User: The target is the PadR N-terminal domain-containing transcription regulator from a Planctomycetota bacterium: MFYQQIIKGTIKFVILSMLEGREMYGYELIQTVNRKTKGFFEWRQSAVYTTLHKMEEAGLIKSRWKSAGATRKRKYYYLAAKGRQLLIANRTEWLTFSRCMNRLVINT

The starting minibinder is: QSLKERIQHMRFELFFFLRFIRKVIKKKLRKESGEEEEEEEEEEEELDDLDLEDEDDVDIDELIQQAKEMLKMYLKLVKKLQ

Structure prediction before any mutation:
Amino acid sequence: MFYQQIIKGTIKFVILSMLEGREMYGYELIQTVNRKTKGFFEWRQSAVYTTLHKMEEAGLIKSRWKSAGATRKRKYYYLAAKGRQLLIANRTEWLTFSRCMNRLVINT
Amino acid sequence: QSLKERIQHMRFELFFFLRFIRKVIKKKLRKESGEEEEEEEEEEEELDDLDLEDEDDVDIDELIQQAKEMLKMYLKLVKKLQ
């Protein structure tokens, strides 16, 4: 139960980070995430796509269809303004937390 | 996987678990207080994924105990690095 909640939050944070300053299509995003977290998290394609859909419904990301060849179209995702704000807030929280943890290490 | 990487991963997991606990506590406190909705609710729970809140009451004491155990393990690993 609690592990699933951690995973959900982790996926969103990583997706926001991957889309900072760029657009990515779903498969590309899944491959990039799995490569960067190799050996620690194994994220199923279905879980990533489910999270993308929820994030789009919440207005954190947007999507557009782009040509990927003569006859193919791919759905590309990119950050919306709300998503950029959440990424910045999450990053700030992470840095603050990391400083606190460092202080605990020094005092032990 | 190195000890430093393992320590960083545990810090990451603890971070997200503590954020989850904060959201649960905040939501329960707002319900219990009967406080009026603020006119500008922050989007602190912009993607409120606590779908389980209606089905299974979350035991705050159990969450806190789990966080304590995670922190204990984290500190043990850090001591090994020193």
């Amino acid at each position: 139960m609690f592990y699933q909640q951690i995973i959900k939050g982790t996926i969103k944070f990583v997706i926001l980070s991957m889309l900072e300053g760029r657009e990515m299509y779903g498969y590309e995003l899944i491959q990039t995430v799995n490569r960067k977290t190799k050996g620690f998290f194994e994220w199923r394609q279905s879980a990533v796509y489910t999270t993308l859909h929820k994030m789009e419904e919440a207005g954190l990301i947007k999507s557009r269809w782009k040509s990927a060849g003569a006859t193919r179209k791919r759905k590309y995702y990119y950050l919306a303004a709300k998503g950029r704000q959440l990424l910045i807030a999450n990053r700030t929280e992470w840095l603050t937390f990391s400083r606190c943890m460092n202080r605990l290490v020094i005092n032990t | 996987q190195s000890l430093k990487e393992r320590i960083q991963h545990m810090r990451f997991e603890l971070f997200f678990f503590l954020r989850f606990i904060r959201k649960v506590i905040k939501k329960k406190l707002r319900k219990e207080s009967g406080e009026e909705e603020e006119e500008e609710e922050e989007e602190e729970e912009e993607l409120d994924d606590l779908d389980l809140e209606d089905e299974d009451d979350v035991d705050i004491d159990e969450l806190i105990q789990q966080a304590k155990e995670m922190l204990k393990m984290y500190l043990k690993l850090v001591k090994k690095l020193q």

Where do they meet?

Advisor: The binder's first helix lies across a largely hydrophobic target surface that includes F2, I6, F40, W94 and F97, with charged K12 and E93 nearby. All structures and outcomes here are computed, not measured. Each trial is compared with the reference, the best design so far.

User: Should I prioritize R19→E with L50→F?

Advisor: No, predicted binding falls sharply, and no reliable pose emerges. Binder R19 forms a salt bridge with target E93, which a glutamate would probably repel. Binder L50 has no steady contact to lose, but its replacement may contribute too.

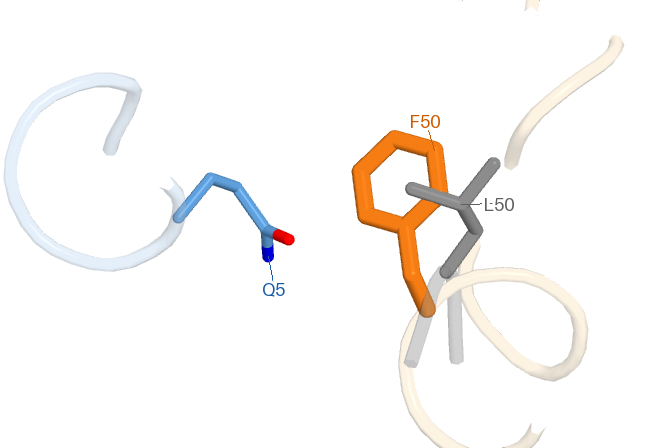
L50→F laid onto the earlier pose near target Q5, with the old side chain gray, the new one orange and the target blue. Only one of the repeated predictions is pictured each time, with dashes for its possible hydrogen bonds; the text counts only contacts that most of the models share.

User: What is your verdict on R11→L with F16→M?

Advisor: A predicted help, and this becomes the reference. Leucine gives up a hydrogen bond to target N102 but keeps W94, F97 and M101 and adds S98, plausibly suiting that greasy patch better than a charge. Methionine keeps target G9 while losing T10 and F13. Neither mutation can be credited alone.

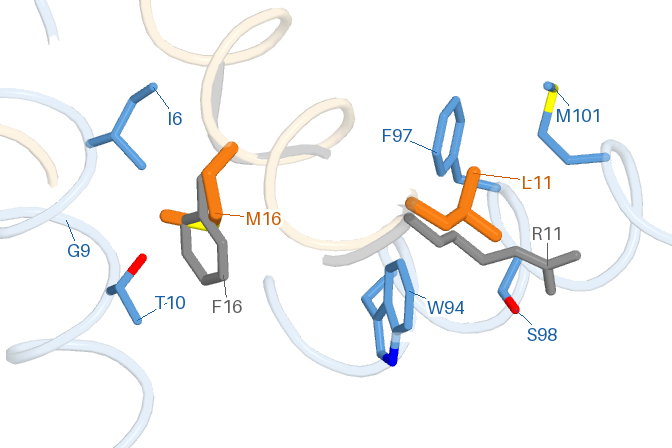
R11→L and F16→M among target I6, G9, W94, F97 and M101.

User: Would L11→A with F20→Y compromise the hold?

Advisor: Yes, the modelled hold weakens. Alanine only grazes target W94 and F97, while tyrosine keeps the contacts with target F2 and Q5. Lost bulk at binder position 11 is the likelier cause.

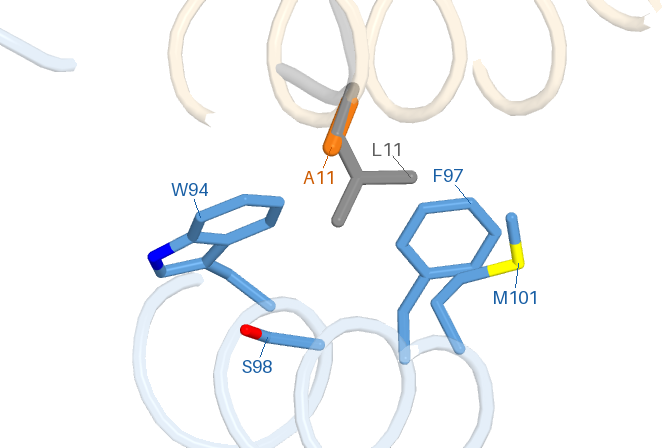
L11→A facing target W94, F97, S98 and M101.

User: Is R22→I with L47→N worth synthesizing?

Advisor: No, it is expected to bind far worse. Binder R22 loses its salt bridge to target E93, and polar asparagine abandons leucine's packing against target A58, L60 and K82. Either loss could matter.

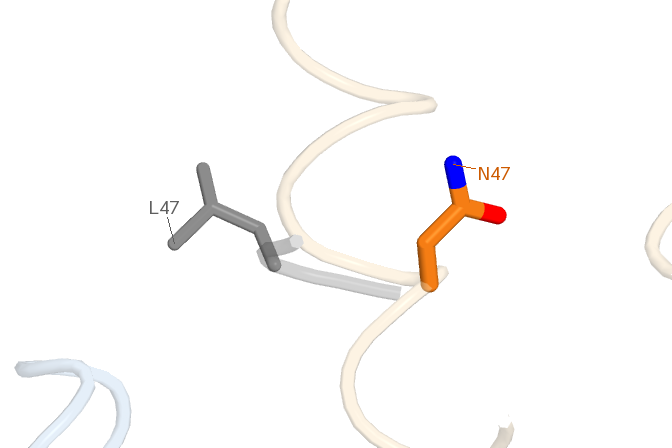
L47→N, with the old binder laid onto the new pose and no target residue close enough to draw.

User: Is the binder improved by L14→Q with R22→K?

Advisor: It appears not; the prediction is far worse, with no dependable pose. Glutamine puts a polar group where leucine meets target F97. Lysine retains the charge but may pair less well with target E93. Both explanations are inferences.

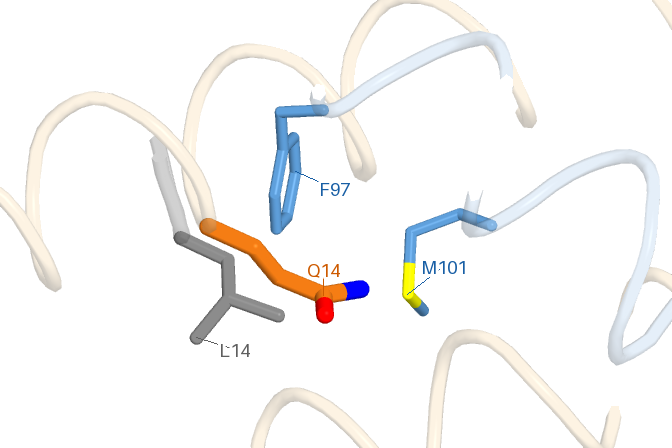
L14→Q near target F97 and M101.

User: Do H9→F and F20→Y push affinity up or down?

Advisor: Up, by prediction, so both join the reference. Phenylalanine lies against target F40 as histidine does, offering a more hydrophobic ring. Tyrosine keeps target Q5 and trades F2 for I6. Elsewhere, binder E53 gains a salt bridge with target K8. Tyrosine also appears in the weaker L11→A variant, so it guarantees no gain.

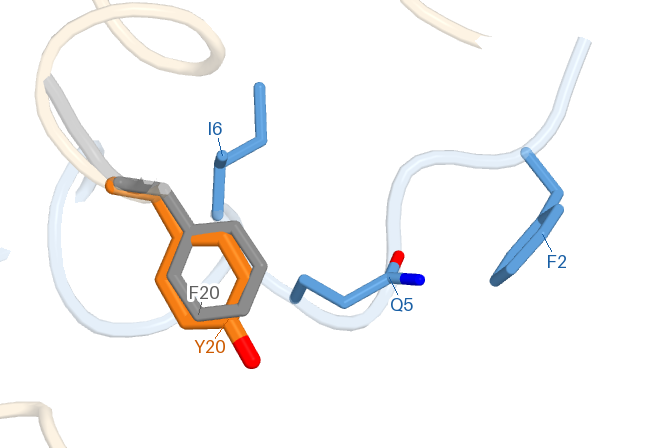
F20→Y beside target F2, Q5 and I6.

User: Should I prioritize M16→A with L63→I?

Advisor: No, computed binding drops steeply. In this reference, methionine covers target I6, G9 and F13, whereas alanine just brushes I6 and T10. Isoleucine picks up target F2, which seemingly cannot compensate.

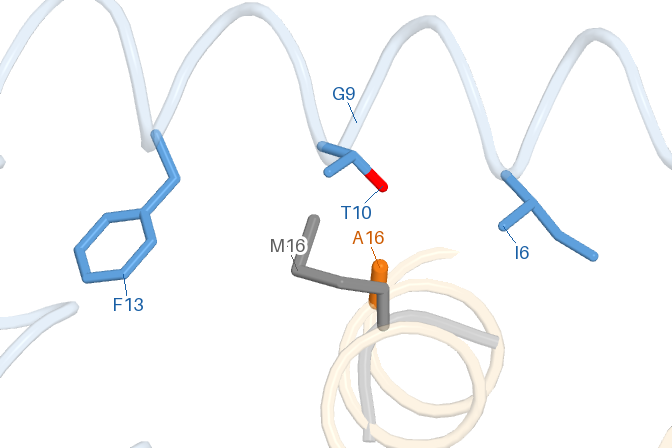
M16→A opposite target I6, G9, T10 and F13.

User: Are Q1→H and Q66→K a help or a hindrance?

Advisor: Neither, in the prediction, so the reference stands. Histidine gains a hydrogen bond to the backbone of target T37 and packs against F40. Lysine loses faint contacts with target F2, Y3 and Q5. The effects may be small or may cancel.

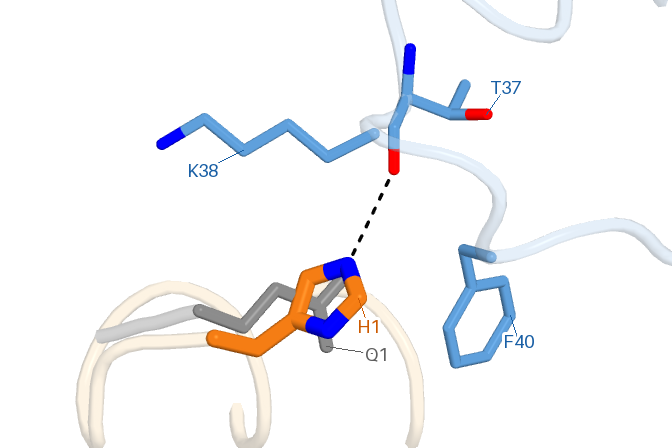
Q1→H near target T37, K38 and F40.

User: Would Y20→K, L47→A, M70→F and L75→F together loosen the hold?

Advisor: Yes, severely in the model, which finds no convincing pose. All four original residues pack against the target: Y20 on Q5 and I6, L47 on A58, L60 and K82, M70 on Y3, and L75 on V105. Added charge, lost bulk or crowding could each be responsible.

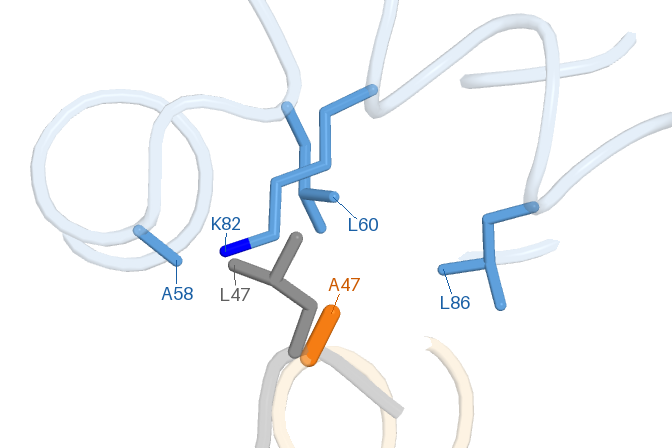
L47→A beside target A58, L60, K82 and L86.

User: Is M10→F with M16→S worth making?

Advisor: No, it is predicted to bind worse. Binder position 10 has no steady contact either way. Serine hydrogen-bonds to target T10 but gives up the packing on I6, G9 and F13. As with alanine, a small side chain seems to leave this surface underfilled.

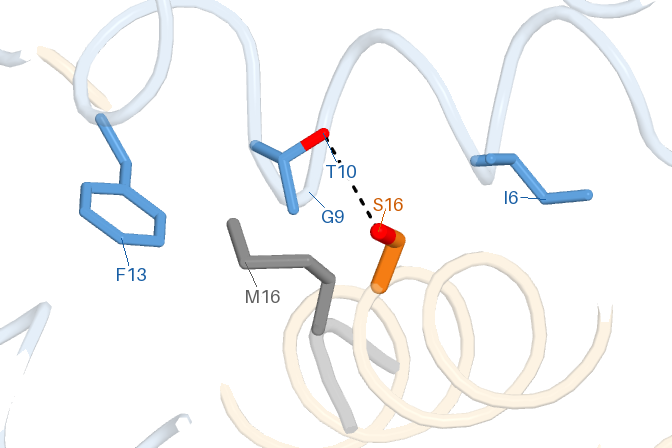
M16→S facing target I6, G9, T10 and F13.

User: Is the binder improved by Q1→H, F17→K, E44→V and L63→A?

Advisor: It appears so computationally, and all four enter the reference. Lysine still packs against target I6 and adds hydrogen bonds to Q5 and the F2 backbone, which phenylalanine's ring cannot make. Histidine engages target T37, K38 and F40. Valine and alanine only skim target Q85 and Q5, respectively. Lysine is a plausible contributor, but it is not isolated.

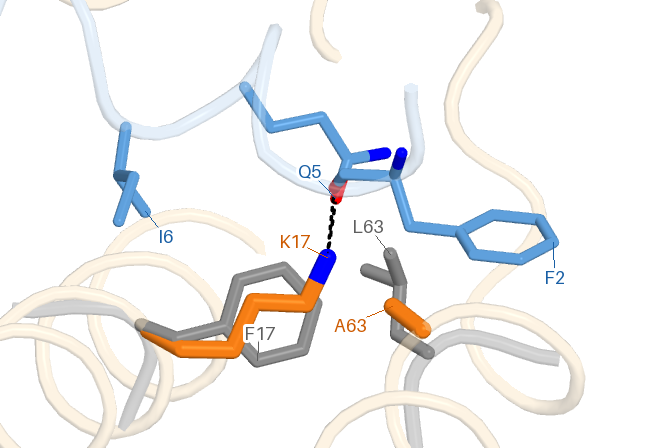
F17→K and L63→A near target F2, Q5 and I6.

User: Which way do K17→A and L50→V move affinity?

Advisor: Down, according to the prediction. Alanine touches target F2 and I6 but loses lysine's hydrogen bonds. Binder L50, in a loop, now rests on target K54, M55 and A58, and the shorter valine reaches only A58.

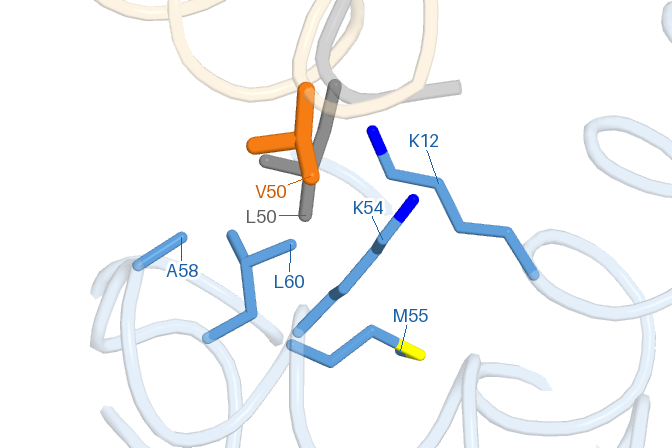
L50→V near target K54, M55 and A58.

User: Should I prioritize L50→V with Q66→K?

Advisor: No, modelled binding falls a long way. Valine again loses target K54 and M55, and lysine loses glutamine's packing on target F2. Binder K17 also loses its bond to that residue's backbone, suggesting the disturbance spreads.

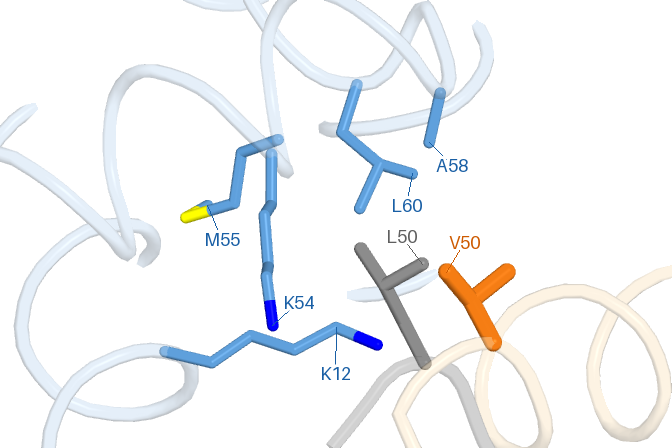
L50→V with target K12, K54, M55, A58 and L60.

User: What is your verdict on K17→M, R19→L, E62→K and L81→V?

Advisor: A predicted hindrance. Methionine packs on target F2 and I6 without lysine's hydrogen bonds, and leucine forfeits the salt bridge to target E93. Binder K62 gains target F2, while V81 loses a marginal touch on target I106. The lost polar contacts are the likeliest explanation.

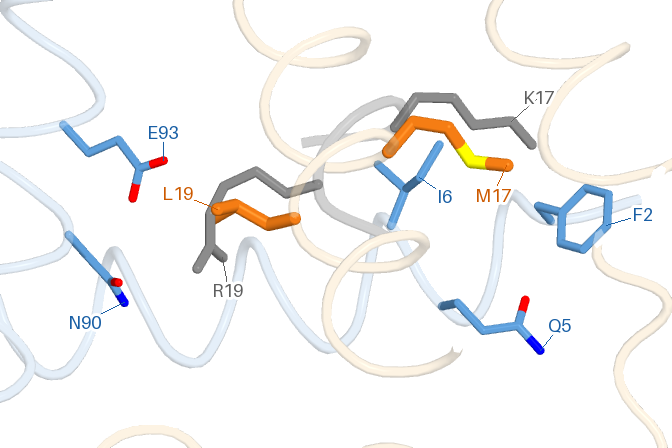
K17→M and R19→L with target F2, Q5, I6, N90 and E93.

User: Would K17→A with Q66→K compromise the hold?

Advisor: Yes, the computed hold slackens. This time binder K66 keeps the contact with target F2, which points toward alanine's missing hydrogen bonds to target F2 and Q5.

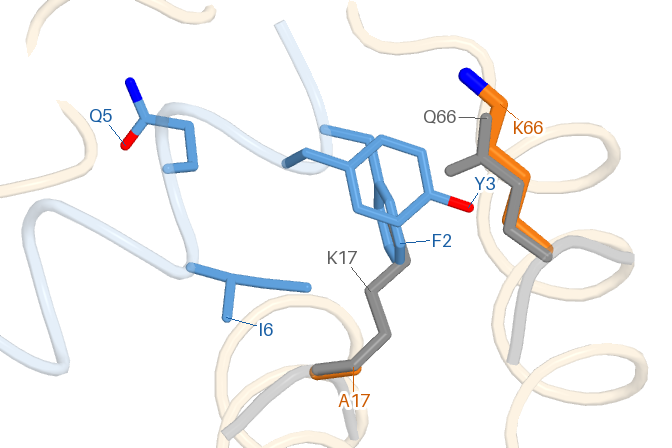
K17→A and Q66→K near target F2, Y3, Q5 and I6.

User: Is a variant with L11→K, K17→A, R19→Y and L29→A worth synthesizing?

Advisor: No, expect far weaker binding. Binder K11 hydrogen-bonds to target S98 and N102, but loses M101 and brings a charge against W94 and F97. Tyrosine swaps the salt bridge with target E93 for a hydrogen bond to N90. Binder position 17 loses its hydrogen bonds again, and position 29 makes no steady contact either way.

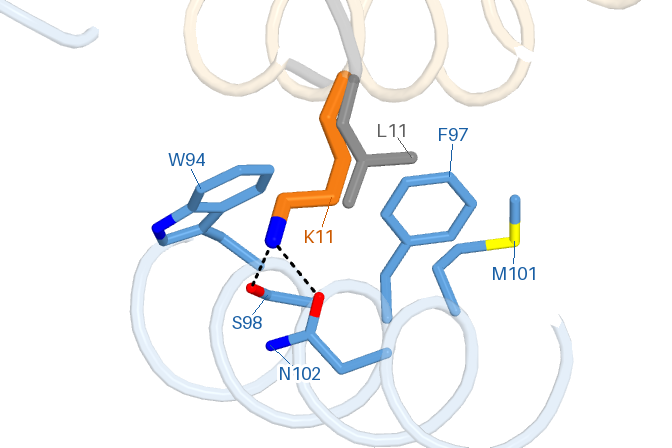
L11→K among target W94, F97, S98, M101 and N102.

User: Is the binder improved by Q8→P with K17→A?

Advisor: It appears not; predicted binding worsens. Binder position 8 hardly meets target W94 before or after, though proline may strain the helix. Alanine again cannot hydrogen-bond to target F2 or Q5. Every variant replacing K17 fares worse, although each carries other mutations.

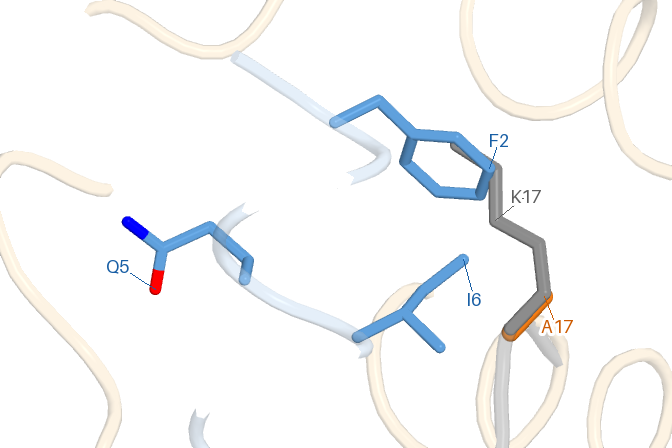
K17→A beside target F2, Q5 and I6.

User: Which design is best overall?

Advisor: The current reference, carrying Q1→H, H9→F, R11→L, F16→M, F17→K, F20→Y, E44→V and L63→A. It is predicted to bind far better than the start, with a confidently modelled interface: HSLKERIQFMLFELFMKLRYIRKVIKKKLRKESGEEEEEEEEEVEELDDLDLEDEDDVDIDEAIQQAKEMLKMYLKLVKKLQ

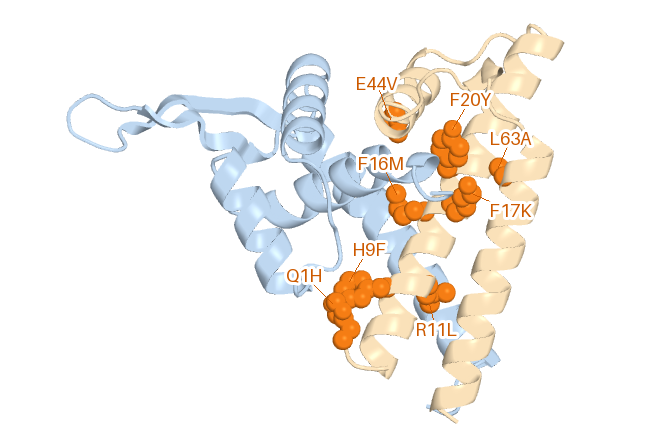
The final complex, with the target pale blue, the binder pale orange and side chains differing from the start as orange spheres.

User: What does this target want from a binder?

Advisor: The predictions favor a hydrophobic face on the first helix: leucine at 11 against target W94, F97 and M101, phenylalanine at 9 against target F40, and a sizeable side chain such as methionine at 16 over target I6 and G9. Binder F12 and F15 also meet target W94, though neither is varied.

Around that face, they favor lysine at 17 for target F2 and Q5, and arginines at 19 and 22 for target E93. Leucines at 47 and 50 cover the patch around target A58, while binder D51 and E53 pair with target lysines.

The predictions argue against shrinking binder positions 11, 16, 47 or 50, putting polar groups at 11 or 14, and removing the positive charge at 17, 19 or 22. Since mutations always come in combination, each individual preference remains an inference.